Designing a minibinder against ATP synthase subunit delta

The target was subunit delta of ATP synthase from a Flavobacteriales bacterium, or possibly one domain of it.

Target sequence: MARSKVSIRYAKSLLDLAREKDALSSAQEDMATISDTIDQSRDLQLMLKSPIITSDKKLSILKEVFKDKIGPFSTLFVEIITKKGREKLLGEIAQAAVLMAKEEKNIFGAQVTTAVPLDDATRQKVLAIIKEIKSGTIELEEVVDPTIIGGFQLRVGDSMIDSSVVGKVRELSREFSENPYIP

The starting binder had 73 residues: SPPLSEEELAERLKITRAEMMLYYVLVPGLKIEEIYKGFVAQAEEELSPGDAEKEKALLRAWYEEMKADAAAQ

A model of the two together, with the target as the first chain:
């Protein structure tokens, strides 16, 4: 309980500083790198938890492990938490920061389904349209379904937009073109 | 058709604009005028007269924008 509150507090502080310095995206990437590296290394986990290894030595090891893998902003953060004696929470802090950063960025999934693949110009137009519906960063998945002939489907989060109007549009155009006398 | 709340109509207008643009971008062979007339007909079918007038004004403005974009292509 107390460790979880401390880890959340440090993750929030990291993200607040990253936002102020226009470093949110790089900090998020660095925290993912830190979290993954710690999760994959039992030796690193044991080192971080050791009551015998000094903070200065732990920091030296962390700087060498992450040399050329994270930026100076993230390196400074690692130094701060290590000097405060919170380095055993580093993995938990990094993971919390990744999750909180995704929420702040409003990253949402979208899926567009068409009968044939989109070209680059069409893809950019679709992305621009989606941004008018929902603010944030949209991760677009493109699905090709030949059975959707003459139509499309677009899912943005839980919402669906489809080509249900196509039939009405074409039917009205045909009626007006072929029989302008229709009352 | 009962009038929509201000919030409901605003959300509908945003979605309708996106739908029109998607038809233009993703449905080859469908002319801009056909798209416009279809959405006008839908607005008249689904909305109160007051709400339909608001949506048709958006549809008209957007139709002119699509025409300008098509001419630049």
């Amino acid at each position: 309980m107390a460790r979880s509150k401390v880890s959340i507090r440090y993750a929030k502080s990291l993200l607040d500083l990253a936002r102020e310095k226009d470093a949110l995206s790089s900090a998020q990437e660095d925290m993912a790198t830190i979290s993954d590296t710690i999760d994959q290394s039992r030796d690193l986990q044991l080192m971080l938890k050791s009551p015998i290894i000094t903070s200065d030595k732990k920091l030296s090891i962390l700087k060498e492990v992450f040399k050329d893998k994270i930026g100076p902003f993230s390196t400074l953060f690692v130094e701060i938490i290590t000097k405060k004696g919170r380095e055993k929470l580093l993995g938990e802090i990094a993971q919390a920061a990744v999750l909180m950063a995704k929420e702040e960025k409003n990253i949402f999934g979208a899926q567009v389904t068409t009968a044939v693949p989109l070209d680059d110009a069409t893809r950019q137009k679709v992305l621009a349209i989606i941004k008018e519906i929902k603010s944030g960063t949209i991760e677009l998945e493109e699905v090709v379904d030949p059975t959707i002939i003459g139509g499309f489907q677009l899912r943005v989060g839980d919402s669906m937009i489809d080509s249900s109007v196509v039939g009405k549009v074409r039917e009205l155009s045909r009626e007006f073109s072929e029989n302008p006398y229709i009352p | 058709s009962p009038p929509l709340s201000e919030e409901e109509l605003a959300e509908r207008l945003k979605i309708t604009r996106a739908e029109m643009m998607l038809y233009y971008v993703l449905v080859p062979g469908l002319k801009i005028e056909e798209i416009y007339k279809g959405f006008v007909a839908q607005a008249e079918e689904e909305l109160s007269p007051g709400d339909a007038e608001k949506e048709k004004a958006l549809l008209r403005a957007w139709y002119e924008e699509m025409k300008a974009d098509a001419a630049a292509q």

The site on the target was largely nonpolar. One helix supplied Val126, Ile129 and Ile133, next to the charged Lys125 and Glu132, and another supplied Val165, Val166, Val169 and Arg170. Strands contributed Leu154 and Ile161, and a loop contributed Gly150, Gly151 and Phe152. The binder faced this surface mainly with its first helix.

All structures were computer models, and all effects on binding were predicted from them rather than measured. Each mutant carried replacements in the binder and was compared with the best design so far, called the reference.

1. For Val25Gln, Val27Ser and Phe39Ile, the predicted consequence was weaker binding. In the reference, Val25 of the first helix lay against target Lys125, loop residue Val27 against target Phe152, and Phe39 of the second helix against target Val165. The mutant could not be placed reliably. Making both valines polar may have cost nonpolar contact, but no replacement was tested alone.

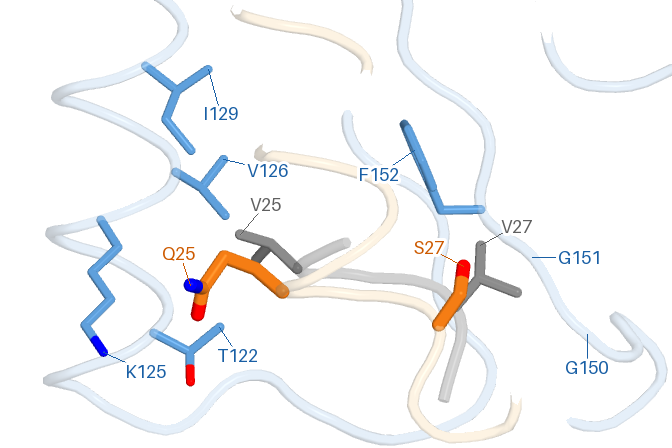
Binder Val25Gln and Val27Ser near target Lys125 and Phe152, with old side chains gray, new ones orange and target residues blue. Each close-up shows one of several predicted models, with close polar atoms joined by dashes; the text counts only contacts that most of the models share.

2. Tyr23Phe with Pro28Gln had a strongly unfavorable computed effect on binding. Tyr23, in the first helix, had touched target Phe152, Ser163, Val165 and Val166 and hydrogen-bonded to the backbone of those valines. Loop residue Pro28 had no consistent partner. The mutant's position was uncertain, leaving either the missing hydroxyl or a loop no longer stiffened by proline as a possible cause.

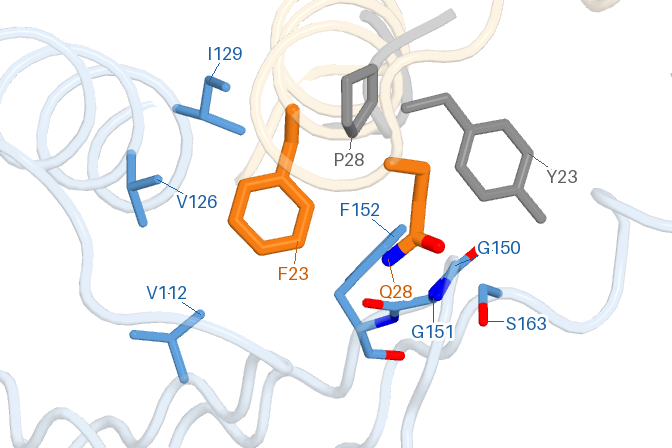
Binder Tyr23Phe and Pro28Gln, superimposed on the reference pose, near target Phe152 and Ser163.

3. The Met21Tyr and Leu26Tyr mutant was predicted to bind far less tightly than the reference. From the first helix, Met21 had rested on target Ile129, and Leu26 on target Val126 and Phe152. No dependable arrangement emerged for the tyrosines, one or both of which may have been too bulky.

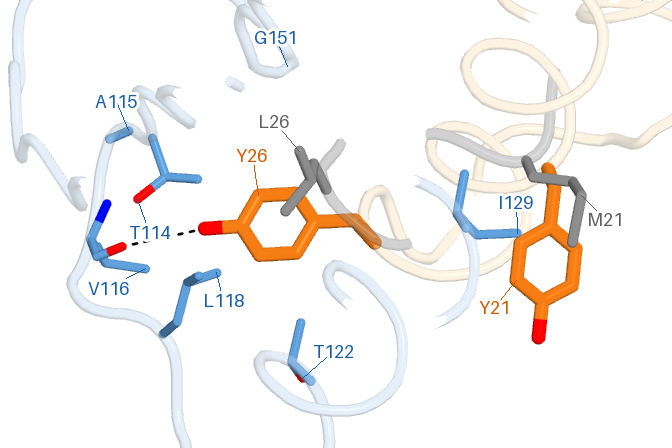
Binder Met21Tyr and Leu26Tyr with target Thr114, Leu118, Thr122 and Ile129.

4. With Glu19Gln, predicted binding held. Both side chains reached from the first helix to target Ile161. Their similar shapes suggested that this contact did not depend on the negative charge. The replacement was not kept.

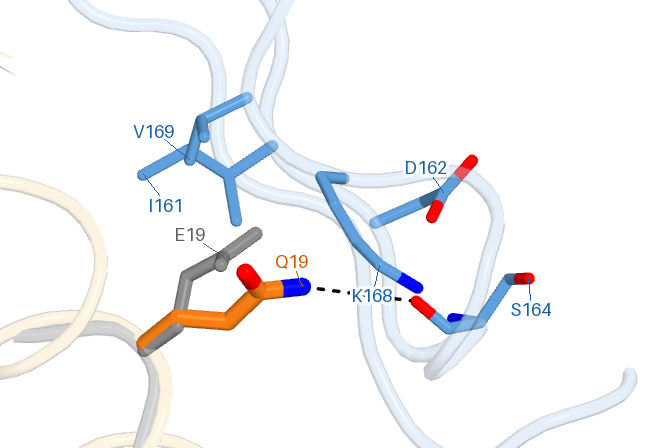
Binder Glu19Gln near target Ile161 and Asp162, with the old binder overlaid on the new pose.

5. The computed effect of Tyr23Phe with Phe39Leu was neutral, and the reference stayed. Phe23 still touched target Phe152 and Ser163 but lacked tyrosine's valine contacts and backbone hydrogen bonds. Leu39 did not maintain the contact with target Val165, and binder Lys14 lost target Glu132. The hydroxyl thus seemed dispensable, which cast suspicion on Pro28Gln in mutant 2 without isolating it.

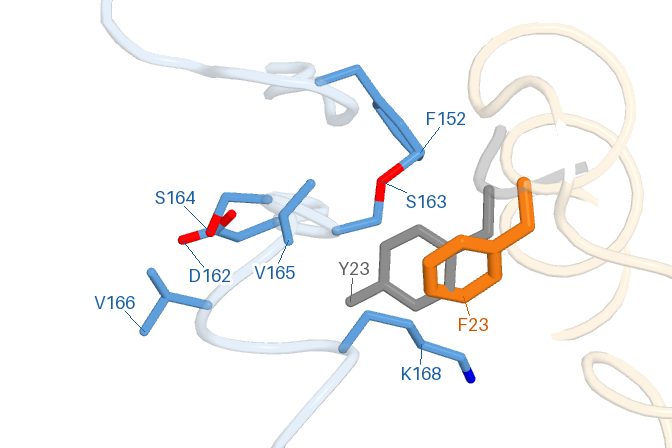
Binder Tyr23Phe beside target Phe152, Ser163, Val165 and Val166.

6. The Ala18Ser mutant was expected to bind less tightly than the reference. Alanine's methyl group, on the first helix, had sat against target Ile133, whereas serine could not be located with confidence. A hydroxyl probably suited that nonpolar neighbor poorly, and serine also favors helices less.

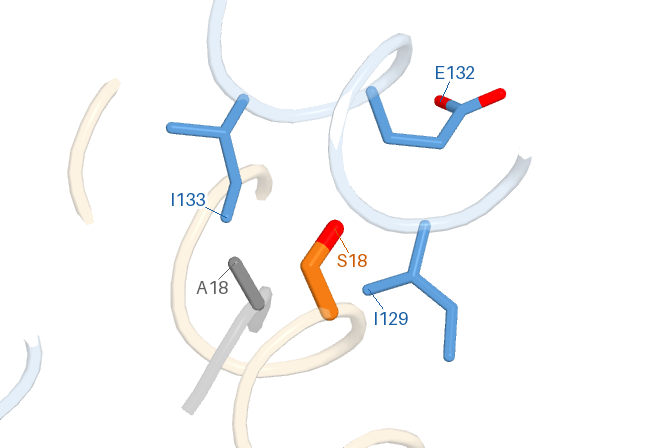
Binder Ala18Ser with target Ile129, Glu132 and Ile133.

7. With Leu22Tyr, Glu34Gln and Gln73Arg, modelled binding worsened sharply. Leu22, in the first helix, had nestled among target Ile129, Phe152, Leu154 and Ile161. Glu34 in the second helix had only grazed target Val169 and Ser173, and terminal Gln73 had no lasting contact. Crowding by tyrosine was a plausible cause, though the replacements came together and gave no trustworthy pose.

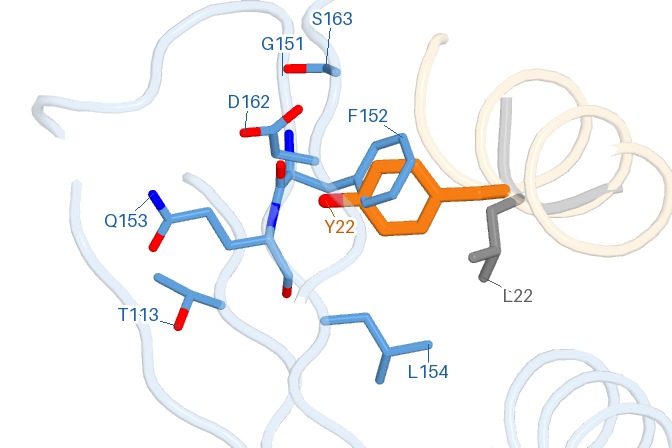
Binder Leu22Tyr, superimposed on the reference pose, near target Phe152 and Leu154.

8. Leu22Gln with Leu30Ile was computed to be very unfavorable for binding. Loop residue Leu30 had merely brushed target Arg170, while Leu22 had occupied the nonpolar cluster around target Phe152 and Leu154. The new contacts were unresolved, but burying a polar amide in that cluster would likely have been costly.

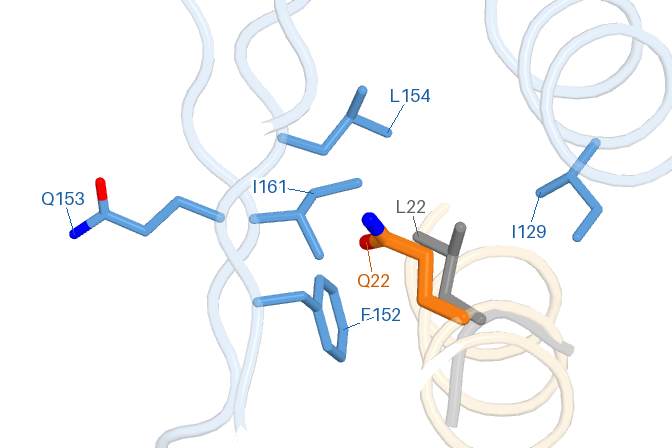
Binder Leu22Gln, overlaid on the reference pose, among target Ile129, Phe152, Leu154 and Ile161.

9. The Leu26Ser mutant had far weaker predicted binding than the reference and no well-defined placement. This lone replacement showed that position 26 mattered in its own right. Serine was presumably too short and polar to cover target Val126 and Phe152 as leucine had.

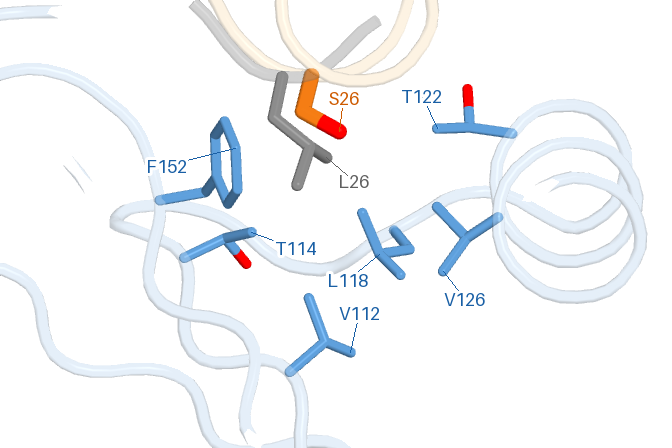
Binder Leu26Ser with target Leu118, Val126 and Phe152.

10. After Leu30Ala, computed binding stayed about level. The shortened loop residue gave up its faint contact with target Arg170, and the salt bridge from binder Glu45 to target Lys168 also disappeared. Neither appeared essential, and the reference was unchanged.

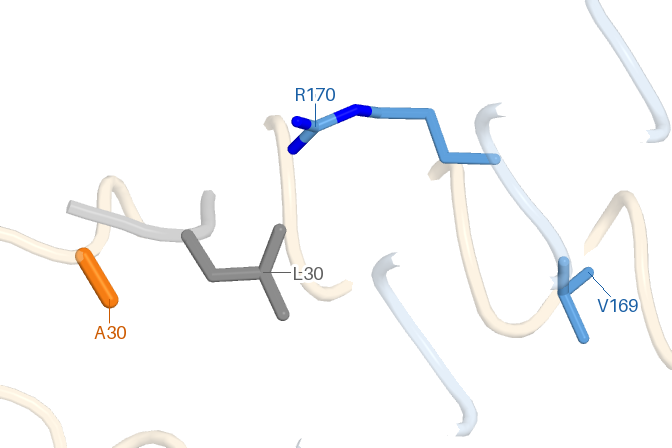
Binder Leu30Ala near target Val169 and Arg170.

11. Arg17Lys with Leu22Ile had an unfavorable predicted effect. Arg17, in the first helix, had formed a salt bridge with target Glu132, and Leu22 had filled the nonpolar cluster. The mutant's pose remained doubtful. Since charge and nonpolar character were conserved, lysine's shorter reach or isoleucine's different branching may have been responsible.

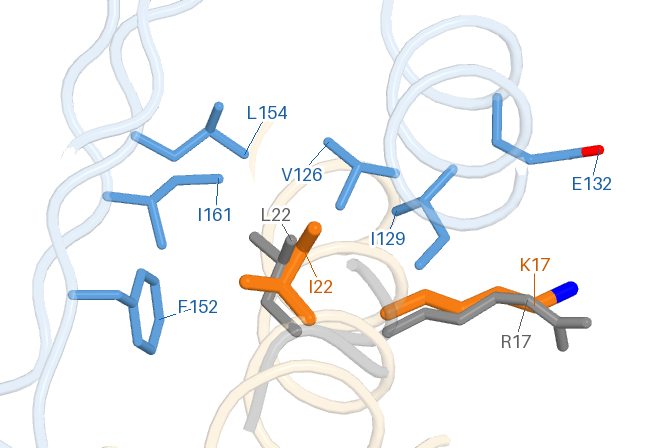
Binder Arg17Lys and Leu22Ile with target Glu132, Phe152, Leu154 and Ile161.

12. The mutant combining Val27Leu, Gly38Ala and Gln42Arg was predicted to bind more tightly than the reference. In the loop, Leu27 kept target Phe152 and added Gly151. In the second helix, glancing contacts became firm ones, with Ala38 against target Val169 and Arg42 against target Val165. The larger side chains probably filled gaps, though their contributions could not be separated. All three were carried forward into the new reference.

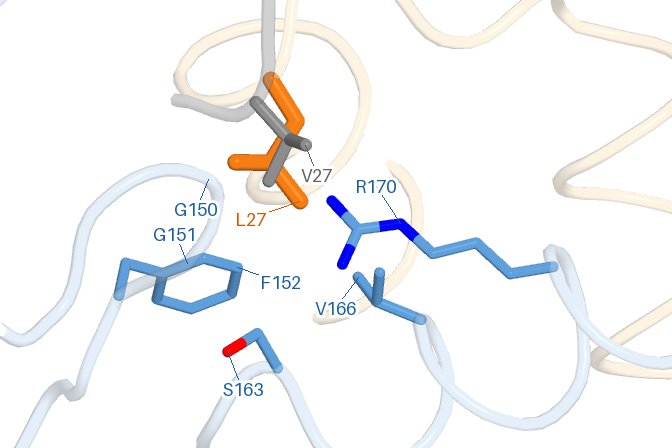
Binder Val27Leu beside target Gly150, Gly151 and Phe152.

13. For Leu22Ile alone, the modelled consequence was weaker binding, and leucine stayed. In the new reference, Leu22 touched target Val126, Ile129, Phe152, Leu154 and Ile161. Isoleucine retained all but Ile161. Because it has the same size but branches nearer the backbone, shape appeared to matter here as well as nonpolar character.

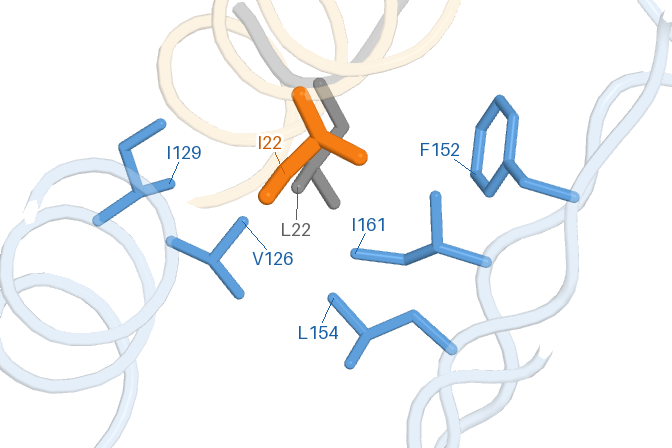
Binder Leu22Ile among target Val126, Ile129, Phe152, Leu154 and Ile161.

14. Tyr23Asn had a favorable computed effect and entered the reference. Tyrosine had been hydrogen-bonded, in this background, to the backbone of target Asp162, Ser164 and Val165. Asparagine lost those bonds and the packing against target Ser163 and Val165, keeping Phe152 and Val166. Meanwhile, binder Ile15 gained target Ile133, and binder Ala38 gained target Val165. The local losses did not explain the gain, but removing the ring may have let both helices settle against the target.

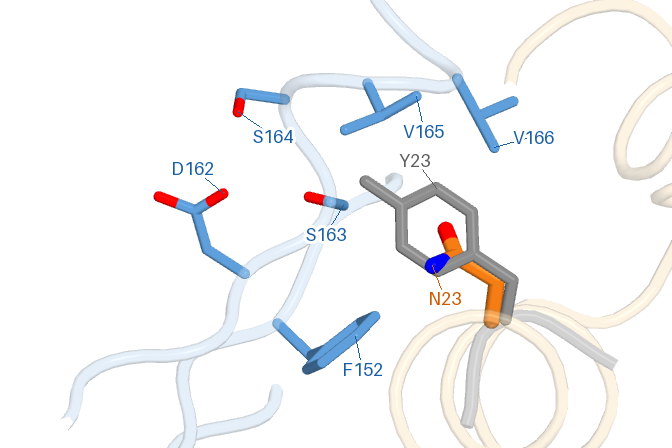
Binder Tyr23Asn with target Phe152, Ser163, Val165 and Val166.

15. With Ile15Tyr and Ala41Leu, predicted binding improved, and both were kept. Tyr15, in the first helix, preserved isoleucine's contacts with target Ile133 and Ile161 and extended to Ser159. Leu41, in the second helix, just reached target Val169, where alanine had lacked a steady partner. The salt bridge from binder Arg17 to target Glu132 also returned. Broader coverage by the ring was a possible explanation, but neither replacement was isolated.

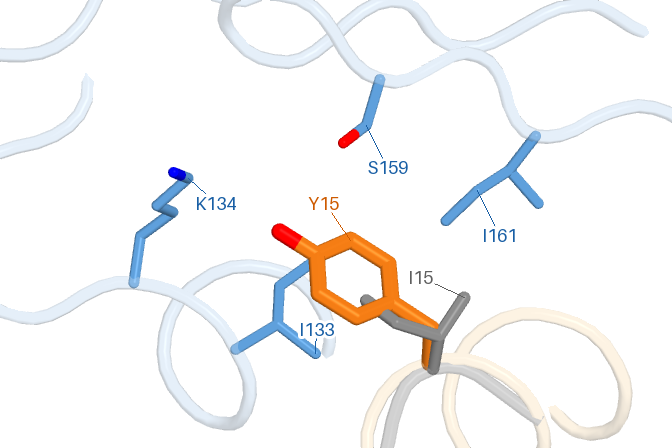
Binder Ile15Tyr near target Ile133, Lys134, Ser159 and Ile161.

16. The Leu26His mutant was expected to bind far less tightly than the reference and was not kept. Histidine retained target Phe152, traded Val126 for Thr114, and hydrogen-bonded to the backbone of target Gly151, while binder Leu27 lost target Gly150. The new bond apparently could not repay the lost packing. Together with the serine and tyrosine mutants, this suggested a preference for a medium-sized aliphatic side chain.

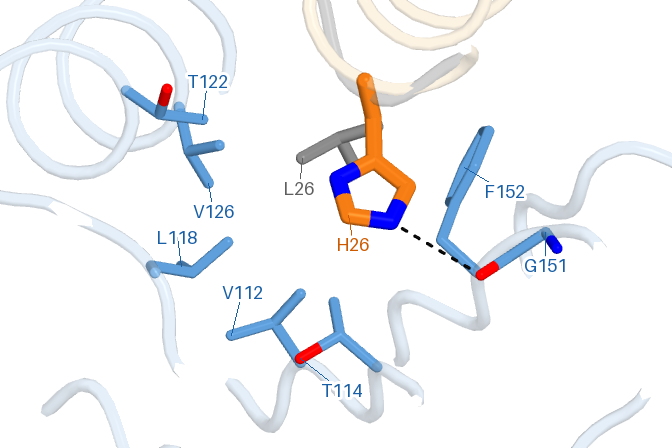
Binder Leu26His with target Thr114, Val126, Gly151 and Phe152.

The best design was mutant 15, whose predicted binding was far better than that of the starting binder and whose interface was modelled with confidence. It carried Ile15Tyr, Tyr23Asn, Val27Leu, Gly38Ala, Ala41Leu and Gln42Arg.

Final sequence: SPPLSEEELAERLKYTRAEMMLNYVLLPGLKIEEIYKAFVLRAEEELSPGDAEKEKALLRAWYEEMKADAAAQ

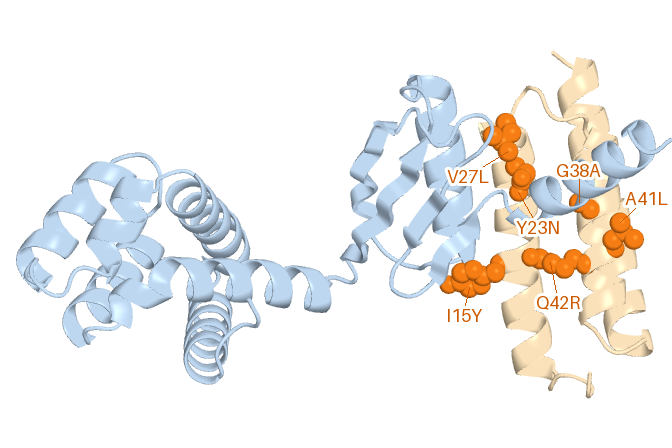
The final complex, with the target pale blue, the binder pale orange and side chains that differ from the start as orange spheres.

For this target, the predictions favored a nonpolar core on the binder's first helix: Leu22 in the cluster around target Phe152 and Leu154, Leu26 against target Val126 and Phe152, and a small Ala18 against target Ile133. At binder position 23 they preferred compact asparagine to tyrosine, despite the lost hydrogen bonds. Around the core, they favored binder Leu27, Ala38 and Arg42 as a group, covering the target's glycine loop and valine-rich helix, and Tyr15 with Leu41 as a pair. Salt bridges from binder Arg17 to target Glu132 and from binder Glu34 to target Arg170 accompanied the best design, although their separate worth was untested.

The predictions tolerated glutamine at binder position 19 and alanine at 30 in the starting design. They argued against serine at 18, serine or histidine at 26, and even isoleucine at 22. On the less direct evidence of combined replacements, they also discouraged tyrosine at 22 or 26, glutamine at 22, polar residues at 25 and 27, and removal of Pro28.